The target is a restriction endonuclease from Micrococcaceae.

Target sequence: MAADLAKVLRRLPDFIHVLQQRRPDWPIGEAIKDERELQVLVEALLRTLFDDVRPEDYTPSRGGANSRVDFVLPEVGVVVETKMTRETMSAKKLGEELLVDAGRYPAHPNCEAVVAYVYDPDKRLQNPRGIERDLTQMTGSGIAFFCVIS

Starting nanobody, numbered sequentially along the chain: QVQLVESGGGSVQAGGSLRLSCAASGNTRSIRALGWFRQAPGKEREGVAALRIVIDVPYYADSVKGRFTVSLDNAKNTVYLQMNSLKPEDTALYYCAADLYIRNRDFLSESEYEYWGQGTQVTVSA

Structure prediction before any mutation:
Amino acid sequence: MAADLAKVLRRLPDFIHVLQQRRPDWPIGEAIKDERELQVLVEALLRTLFDDVRPEDYTPSRGGANSRVDFVLPEVGVVVETKMTRETMSAKKLGEELLVDAGRYPAHPNCEAVVAYVYDPDKRLQNPRGIERDLTQMTGSGIAFFCVIS
Amino acid sequence: QVQLVESGGGSVQAGGSLRLSCAASGNTRSIRALGWFRQAPGKEREGVAALRIVIDVPYYADSVKGRFTVSLDNAKNTVYLQMNSLKPEDTALYYCAADLYIRNRDFLSESEYEYWGQGTQVTVSA
Repeated sequence: MAADLAKVLRRLPDFIHVLQQRRPDWPIGEAIKDERELQVLVEALLRTLFDDVRPEDYTPSRGGANSRVDFVLPEVGVVVETKMTRETMSAKKLGEELLVDAGRYPAHPNCEAVVAYVYDPDKRLQNPRGIERDLTQMTGSGIAFFCVIS
Repeated sequence: QVQLVESGGGSVQAGGSLRLSCAASGNTRSIRALGWFRQAPGKEREGVAALRIVIDVPYYADSVKGRFTVSLDNAKNTVYLQMNSLKPEDTALYYCAADLYIRNRDFLSESEYEYWGQGTQVTVSA
């Protein structure tokens, strides 16, 4: 299940490309500019695959507002994080940000996997397959972490 | 609710192979883990192999690692245990188990699983 979601997310740029080429006059055919726009598109996609998609603002908070995730998929015990590369983001910084986020996922009920989707339309990351391999791992808490870059 | 039915047990000579099947029915979409357990006469039931469905990760007891393989056929809602290089000490009643809610993440422990089959006998002759 988590691997299937990763496969779908890896093809997200192809989905965007079709809209841009065939219907450039649609508002949704415009280039994705930031993580906020990316999150909306990913939510729409997830709702075609799952009945229960929970945006982070429904997640219980304990002692602060720093326990947010982008989406929870309770049906399969998966948490989805989205990230968009920027001019100042190196592979090292990306890894650090993703691993900090990974420390929060044990707080979500019955979480088995995290899928971290990184949207890199300008190809700022030089070795995306290597980065995916290095970051995709089983955490010490028994939660699987999948990194997907496209 | 989930129902589990094992099959494929039997008698085989040491060094031989058997494939056990566990057919799941009912609320199978909610299954998070499937496990194989065995109980020899006079012994406690022990975990043999397990498969975490969402992430497709197998677990094996040290005594069977390299000889047994767990796999899943999603289309048939059936889990298999391929048992190779069988030994007399593998003689036991083998059970399939299912978990709809991950609690302790000890997938070779009985306490992780809520639903159980009735078992299938495997006998390995010297």

All structures and binding outcomes here are computed predictions, with no measured affinities behind them.

## Mutant 1: CDR2 and CDR3

With R52→L/I102→H, the binder is predicted to bind the target more loosely. In the starting design, which is the first template, R52 in CDR2 forms a salt bridge with target E112 and a hydrogen bond to the backbone of target G142. Binder I102, in CDR3, lies against target N110 and E112 and makes a backbone hydrogen bond to N110.

Leucine can replace neither of arginine's polar links, and histidine puts a polar ring where a branched hydrocarbon was. The mutant has no reliable modelled pose, and either swap could be responsible.

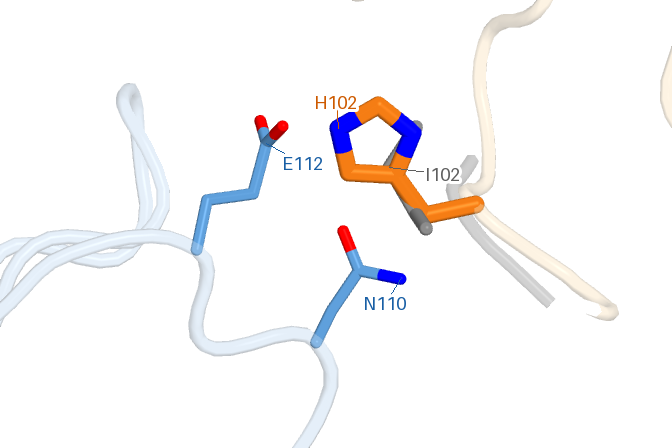
I102→H laid onto the template's pose near target N110 and E112, with the old side chain gray, the new one orange and target residues blue. The close-ups each come from a single predicted structure, whose polar contacts are dashed; only those that persist from model to model count as bonds in the text.

## Mutant 2: position 52

If you make R52→K alone, predicted binding goes down, and no dependable pose emerges. Lysine keeps the positive charge but is shorter and has a single amino group. Arginine's broad guanidinium group is probably needed to reach target E112 and G142 together.

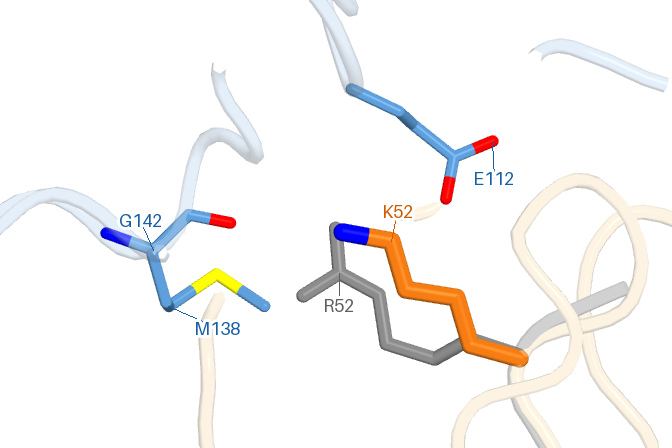
R52→K laid onto the template's pose, beside target E112, M138 and G142.

## Mutant 3: position 103

The R103→K form is expected to grip the target about as tightly as the template. Neither side chain makes lasting contact from this CDR3 position. Elsewhere, binder R32 loses a hydrogen bond to target N110 at no evident cost. The swap is not kept.

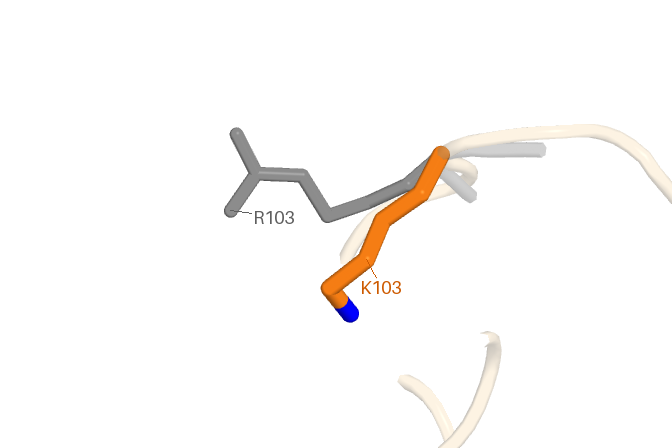
R103→K, with no target residue close enough to draw.

## Mutant 4: CDR1 and CDR2

Consider R32→H/I55→K. Predicted affinity is lowered, and the binder's placement becomes uncertain. In the template, CDR1 residue R32 hydrogen-bonds to the backbones of target P74 and N110, rests on V76 and pairs with the charge of E112. Binder I55 sits on the nonpolar target strand residues A144 and F146.

Histidine is shorter than arginine and mostly neutral, while lysine brings charge to a hydrophobic patch. Both are plausible liabilities.

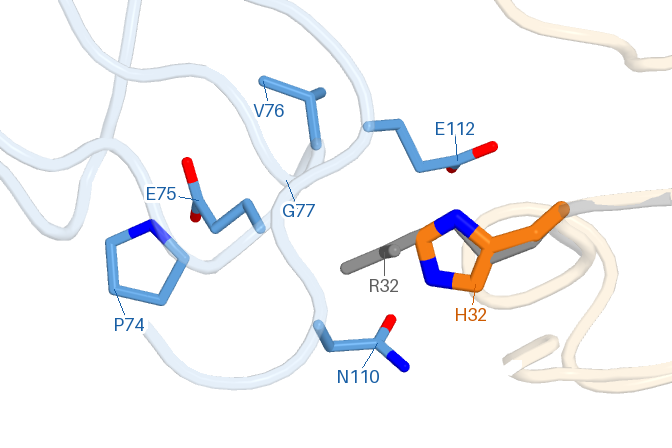
R32→H laid onto the template's pose, near target P74, V76, N110 and E112.

## Mutant 5: position 52

The R52→D mutant underperforms the template in predicted binding and finds no convincing pose. Aspartate places a negative charge where arginine paired with target E112, so attraction probably turns into repulsion.

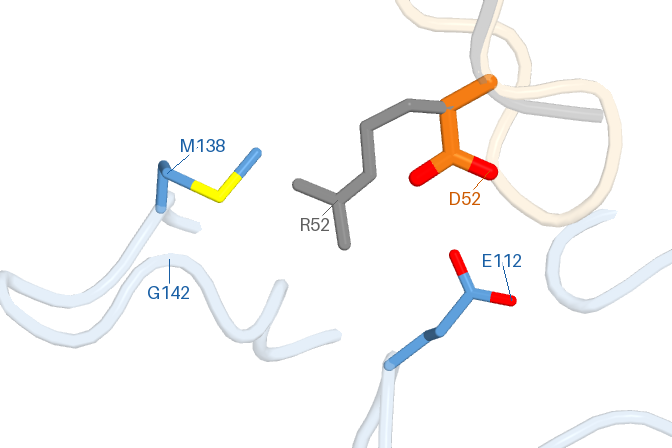
R52→D laid onto the template's pose, with target E112, M138 and G142.

## Mutant 6: positions 52 and 101

Relative to the template, R52→T/Y101→R makes the modelled interaction weaker, with no trustworthy pose. Threonine is too short and lacks the charge to reproduce the salt bridge to target E112. Binder Y101, which lies against target N110, becomes a flexible cation. Losing R52 could explain the result by itself, so little is learned about position 101.

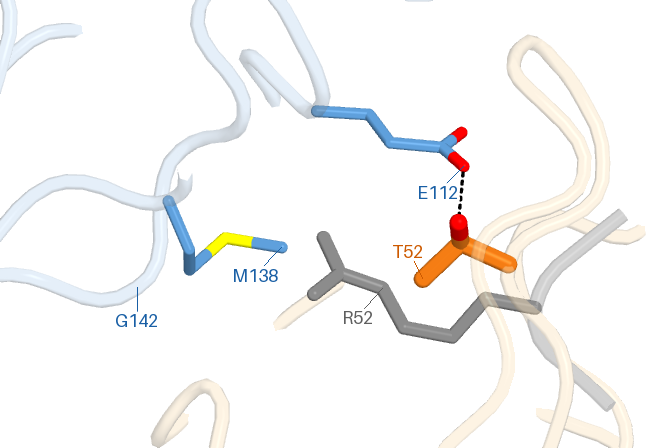
R52→T beside target E112, M138 and G142.

## Mutant 7: positions 32 and 102

With R32→G/I102→L, the binder is predicted to hold the target more loosely. Glycine removes the whole side chain that reached target P74, V76, N110 and E112. Leucine keeps position 102 hydrophobic but moves its branch point. The first change looks more disruptive, although the pair gives no reliable pose and neither swap is tested alone.

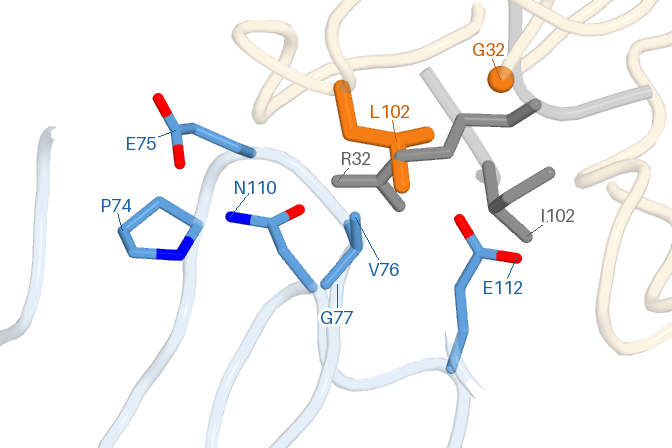
R32→G/I102→L with target P74, V76, N110 and E112.

## Mutant 8: position 99

If you make D99→N, predicted binding goes up. Neither residue steadily touches the target from this CDR3 position, so direct contacts do not explain the gain. Removing a negative charge might alter the loop's shape or ease its approach to an acidic surface. This mutant becomes the template.

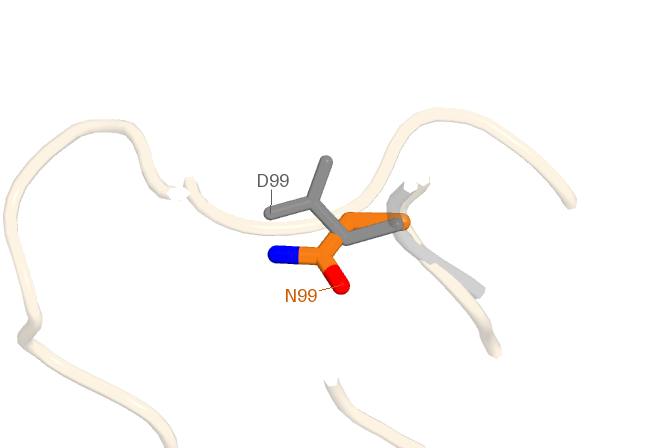
D99→N, with no target residue within drawing range.

## Mutant 9: positions 54 and 101

The V54→A/Y101→F form is expected to grip the target far less tightly, and its pose is unresolved. Binder V54 in CDR2 makes backbone-to-backbone hydrogen bonds with target M1 and A2, while its side chain nestles against V76 and E112. Alanine could keep those bonds but would fill less space.

Binder Y101 only grazes target N110 in this template, and phenylalanine removes just its hydroxyl. Lost packing at 54 is therefore the likelier cause, though unproven.

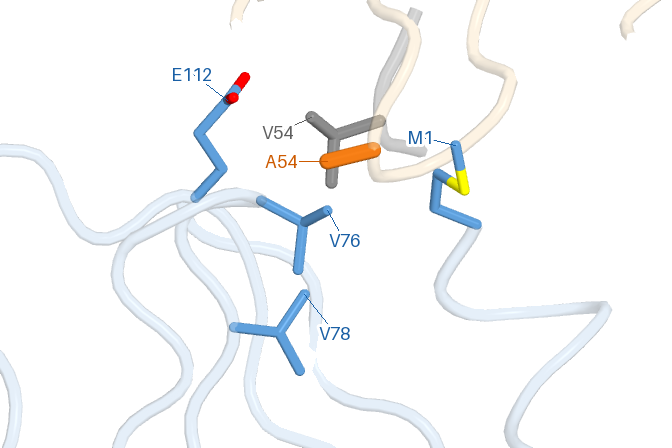
V54→A among target M1, V76, V78 and E112.

## Mutant 10: positions 52 and 105

Consider R52→H/R105→Y. Computed affinity is sharply lowered, and no credible pose remains. Histidine is poorly suited to keeping the salt bridge with target E112. Tyrosine replaces a CDR3 arginine that hydrogen-bonds to the backbones of target C111 and G142. Since every earlier mutant lacking R52 also fares worse, the tyrosine cannot be judged from this pair.

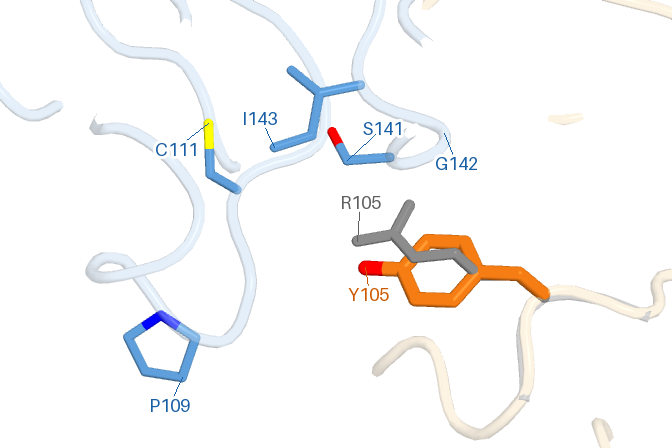
R105→Y laid onto the template's pose, near target C111, S141, G142 and I143.

## Mutant 11: positions 54 and 57

The V54→D/V57→L mutant falls far below the template in predicted binding and has no settled pose. Aspartate at 54 would press a negative charge against target V76 and E112, one hydrophobic and the other acidic. Binder V57 merely brushes target M138, and leucine is a milder change there. Suspicion again falls on position 54, without isolating it.

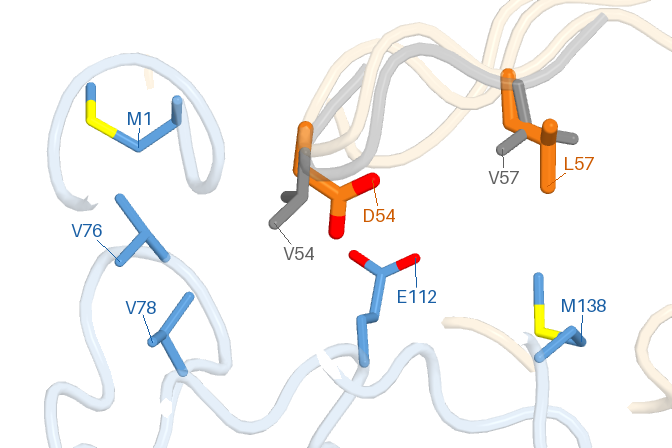
V54→D/V57→L laid onto the template's pose, with target M1, V76, E112 and M138.

## Mutant 12: CDR1

Relative to the template, R29→F/R32→N makes the predicted interaction much weaker, leaving the pose undetermined. Binder R29 lightly touches target L49, F50 and E75, whereas R32 is extensively engaged. Asparagine can donate hydrogen bonds, but it has neither the reach to span target P74 and N110 nor a charge for E112. The pair also strips CDR1 of both its arginines, which may matter beside acidic residues.

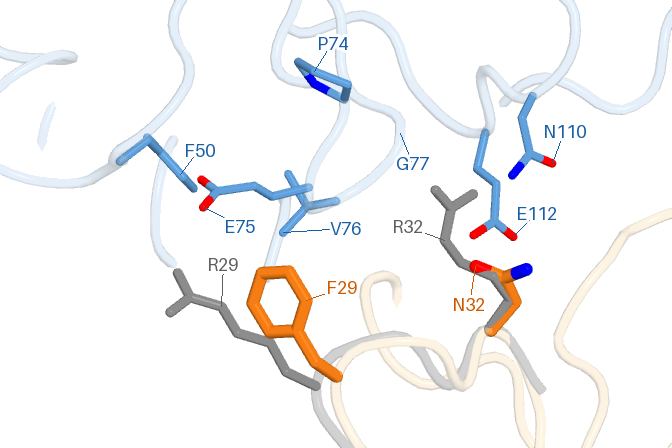
R29→F/R32→N laid onto the template's pose, near target F50, P74, E75, N110 and E112.

## Mutant 13: positions 53 and 103

With I53→E/R103→Y, the binder is predicted to bind more loosely. Position 53 skims target M1 before and after, and position 103 stays out of steady contact. However, neighbouring binder V54 loses its backbone hydrogen bond to M1, which suggests a small disturbance of CDR2. The two swaps also make the binder more negative, and their effects cannot be separated.

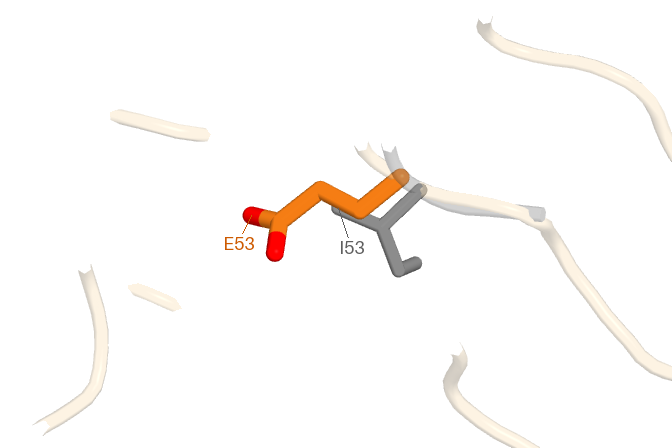
I53→E, with no target residue near enough to draw.

## Mutant 14: position 103

If you make R103→K in the template that now carries N99, predicted binding stays about the same. Again, neither side chain holds a target contact. Either basic residue seems acceptable, and R103 is retained.

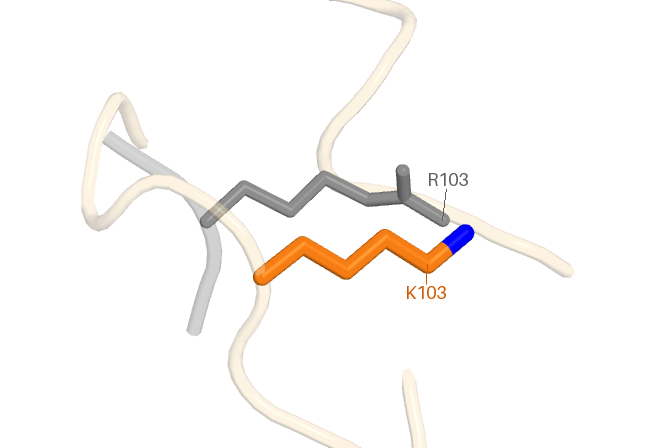
R103→K, with no target residue in drawing range.

## Mutant 15: position 55

The I55→F form is predicted to grip the target far less tightly, with no dependable pose. Isoleucine fits against target A144 and F146. Phenylalanine is also hydrophobic, but its rigid ring is probably too bulky for that space. Together with the earlier lysine mutant, this suggests that the patch selects for shape as well as nonpolar character.

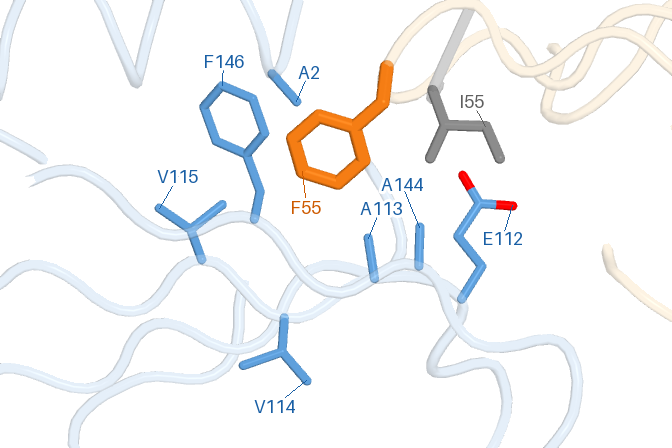
I55→F among target A2, A113, A144 and F146.

## Mutant 16: positions 101 and 105

Consider Y101→L/R105→Y. Predicted affinity is greatly raised. Binder L101 packs against target N110, which the tyrosine only grazed. Binder Y105 keeps a hydrogen bond to the backbone of target C111 and rests on G142 instead of hydrogen-bonding to it. Glycine leaves the backbone exposed, which may suit a flat ring.

Elsewhere, binder R29 gains a salt bridge with target E75 and R52 gains a hydrogen bond to the E112 backbone, while R32 stops packing against E112. The credit belongs to the pair, which enters the template. Mutant 10 also carried Y105, so its loss probably came from giving up R52.

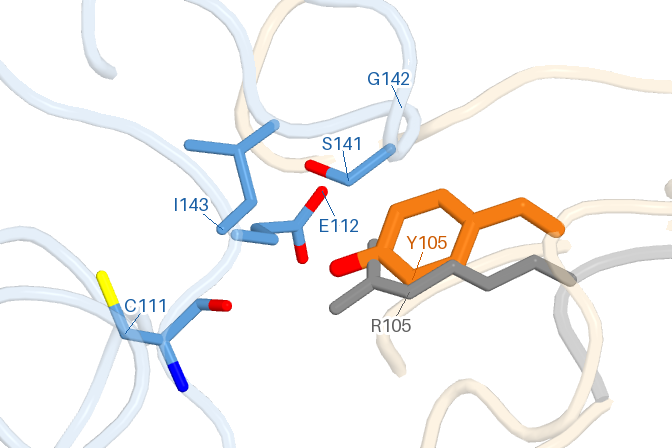
R105→Y beside target C111, E112, S141, G142 and I143.

## Mutant 17: position 53

The I53→W mutant underperforms the template in computed binding. Tryptophan loses isoleucine's light touch on target M1, and neighbouring binder R52 loses its hydrogen bond to the E112 backbone. As with glutamate here, an adjacent residue gives up a bond, so I53 may help position CDR2.

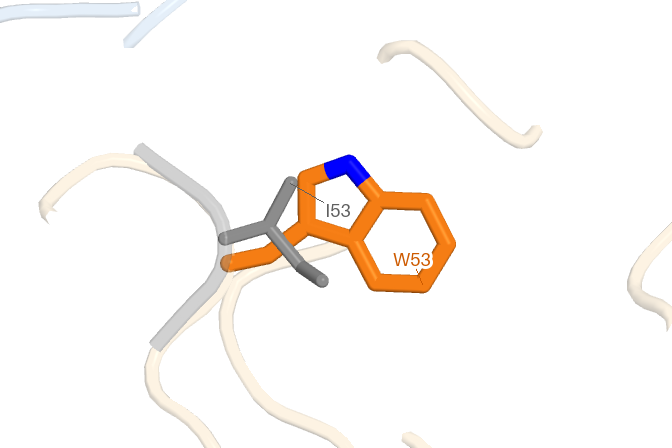
I53→W, with no target residue close enough to show.

## Mutant 18: positions 104 and 107

Relative to the template, N104→D/F107→Y makes the predicted interaction stronger. Position 104 has no steady target contact before or after, and Y107 gains only a slight touch on target E112.

The larger changes lie elsewhere in CDR3. Binder L100 gains a backbone hydrogen bond to target N110, I102 gains packing on N110, and Y105 settles against S141. Meanwhile, binder R29 loses its salt bridge to target E75, and L101 loses its packing on N110. The pair seems to reseat the loop, and both swaps are kept.

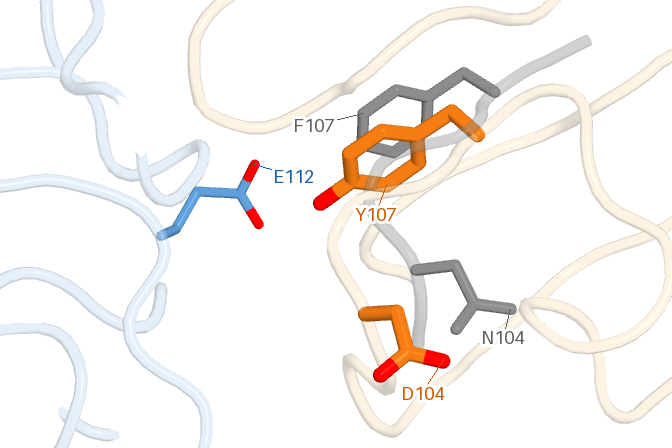
N104→D/F107→Y with target E112.

## What the predictions favor

The best design overall carries D99→N/Y101→L/N104→D/R105→Y/F107→Y. It is predicted to bind far better than the start, and its interface is modelled with moderate confidence.

Final sequence: QVQLVESGGGSVQAGGSLRLSCAASGNTRSIRALGWFRQAPGKEREGVAALRIVIDVPYYADSVKGRFTVSLDNAKNTVYLQMNSLKPEDTALYYCAANLLIRDYDYLSESEYEYWGQGTQVTVSA

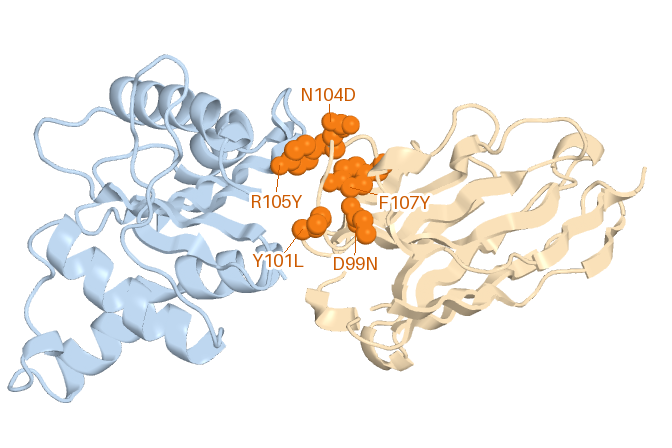
The final complex, with the target pale blue, the binder pale orange and side chains that differ from the start as orange spheres.

The predictions favor two arginines on the binder. R52 pairs with target E112 and hydrogen-bonds to the E112 and G142 backbones, and even lysine does not replace it. R32 reaches the backbones of target P74 and N110, although its replacements were tested only in pairs.

The rest of CDR2 favors modest, branched hydrophobic side chains. Binder V54 lies on target V76 and E112 while bonding through its backbone to A2. Binder I55 covers target A144 and F146, and V57 meets M138.

In CDR3, binder L100 and I102 make backbone hydrogen bonds to target N110, with I102 also packing against N110 and E112. Tyrosine at binder position 105, introduced together with L101, bonds to the target's C111 backbone and covers S141 through I143.

The modelled results argue against replacing either key arginine, shrinking or charging V54, putting a ring or charge at 55, or placing glutamate or tryptophan at 53. All the predicted gains come from CDR3, including positions that hardly touch the target, with the CDR1 and CDR2 sequences left intact.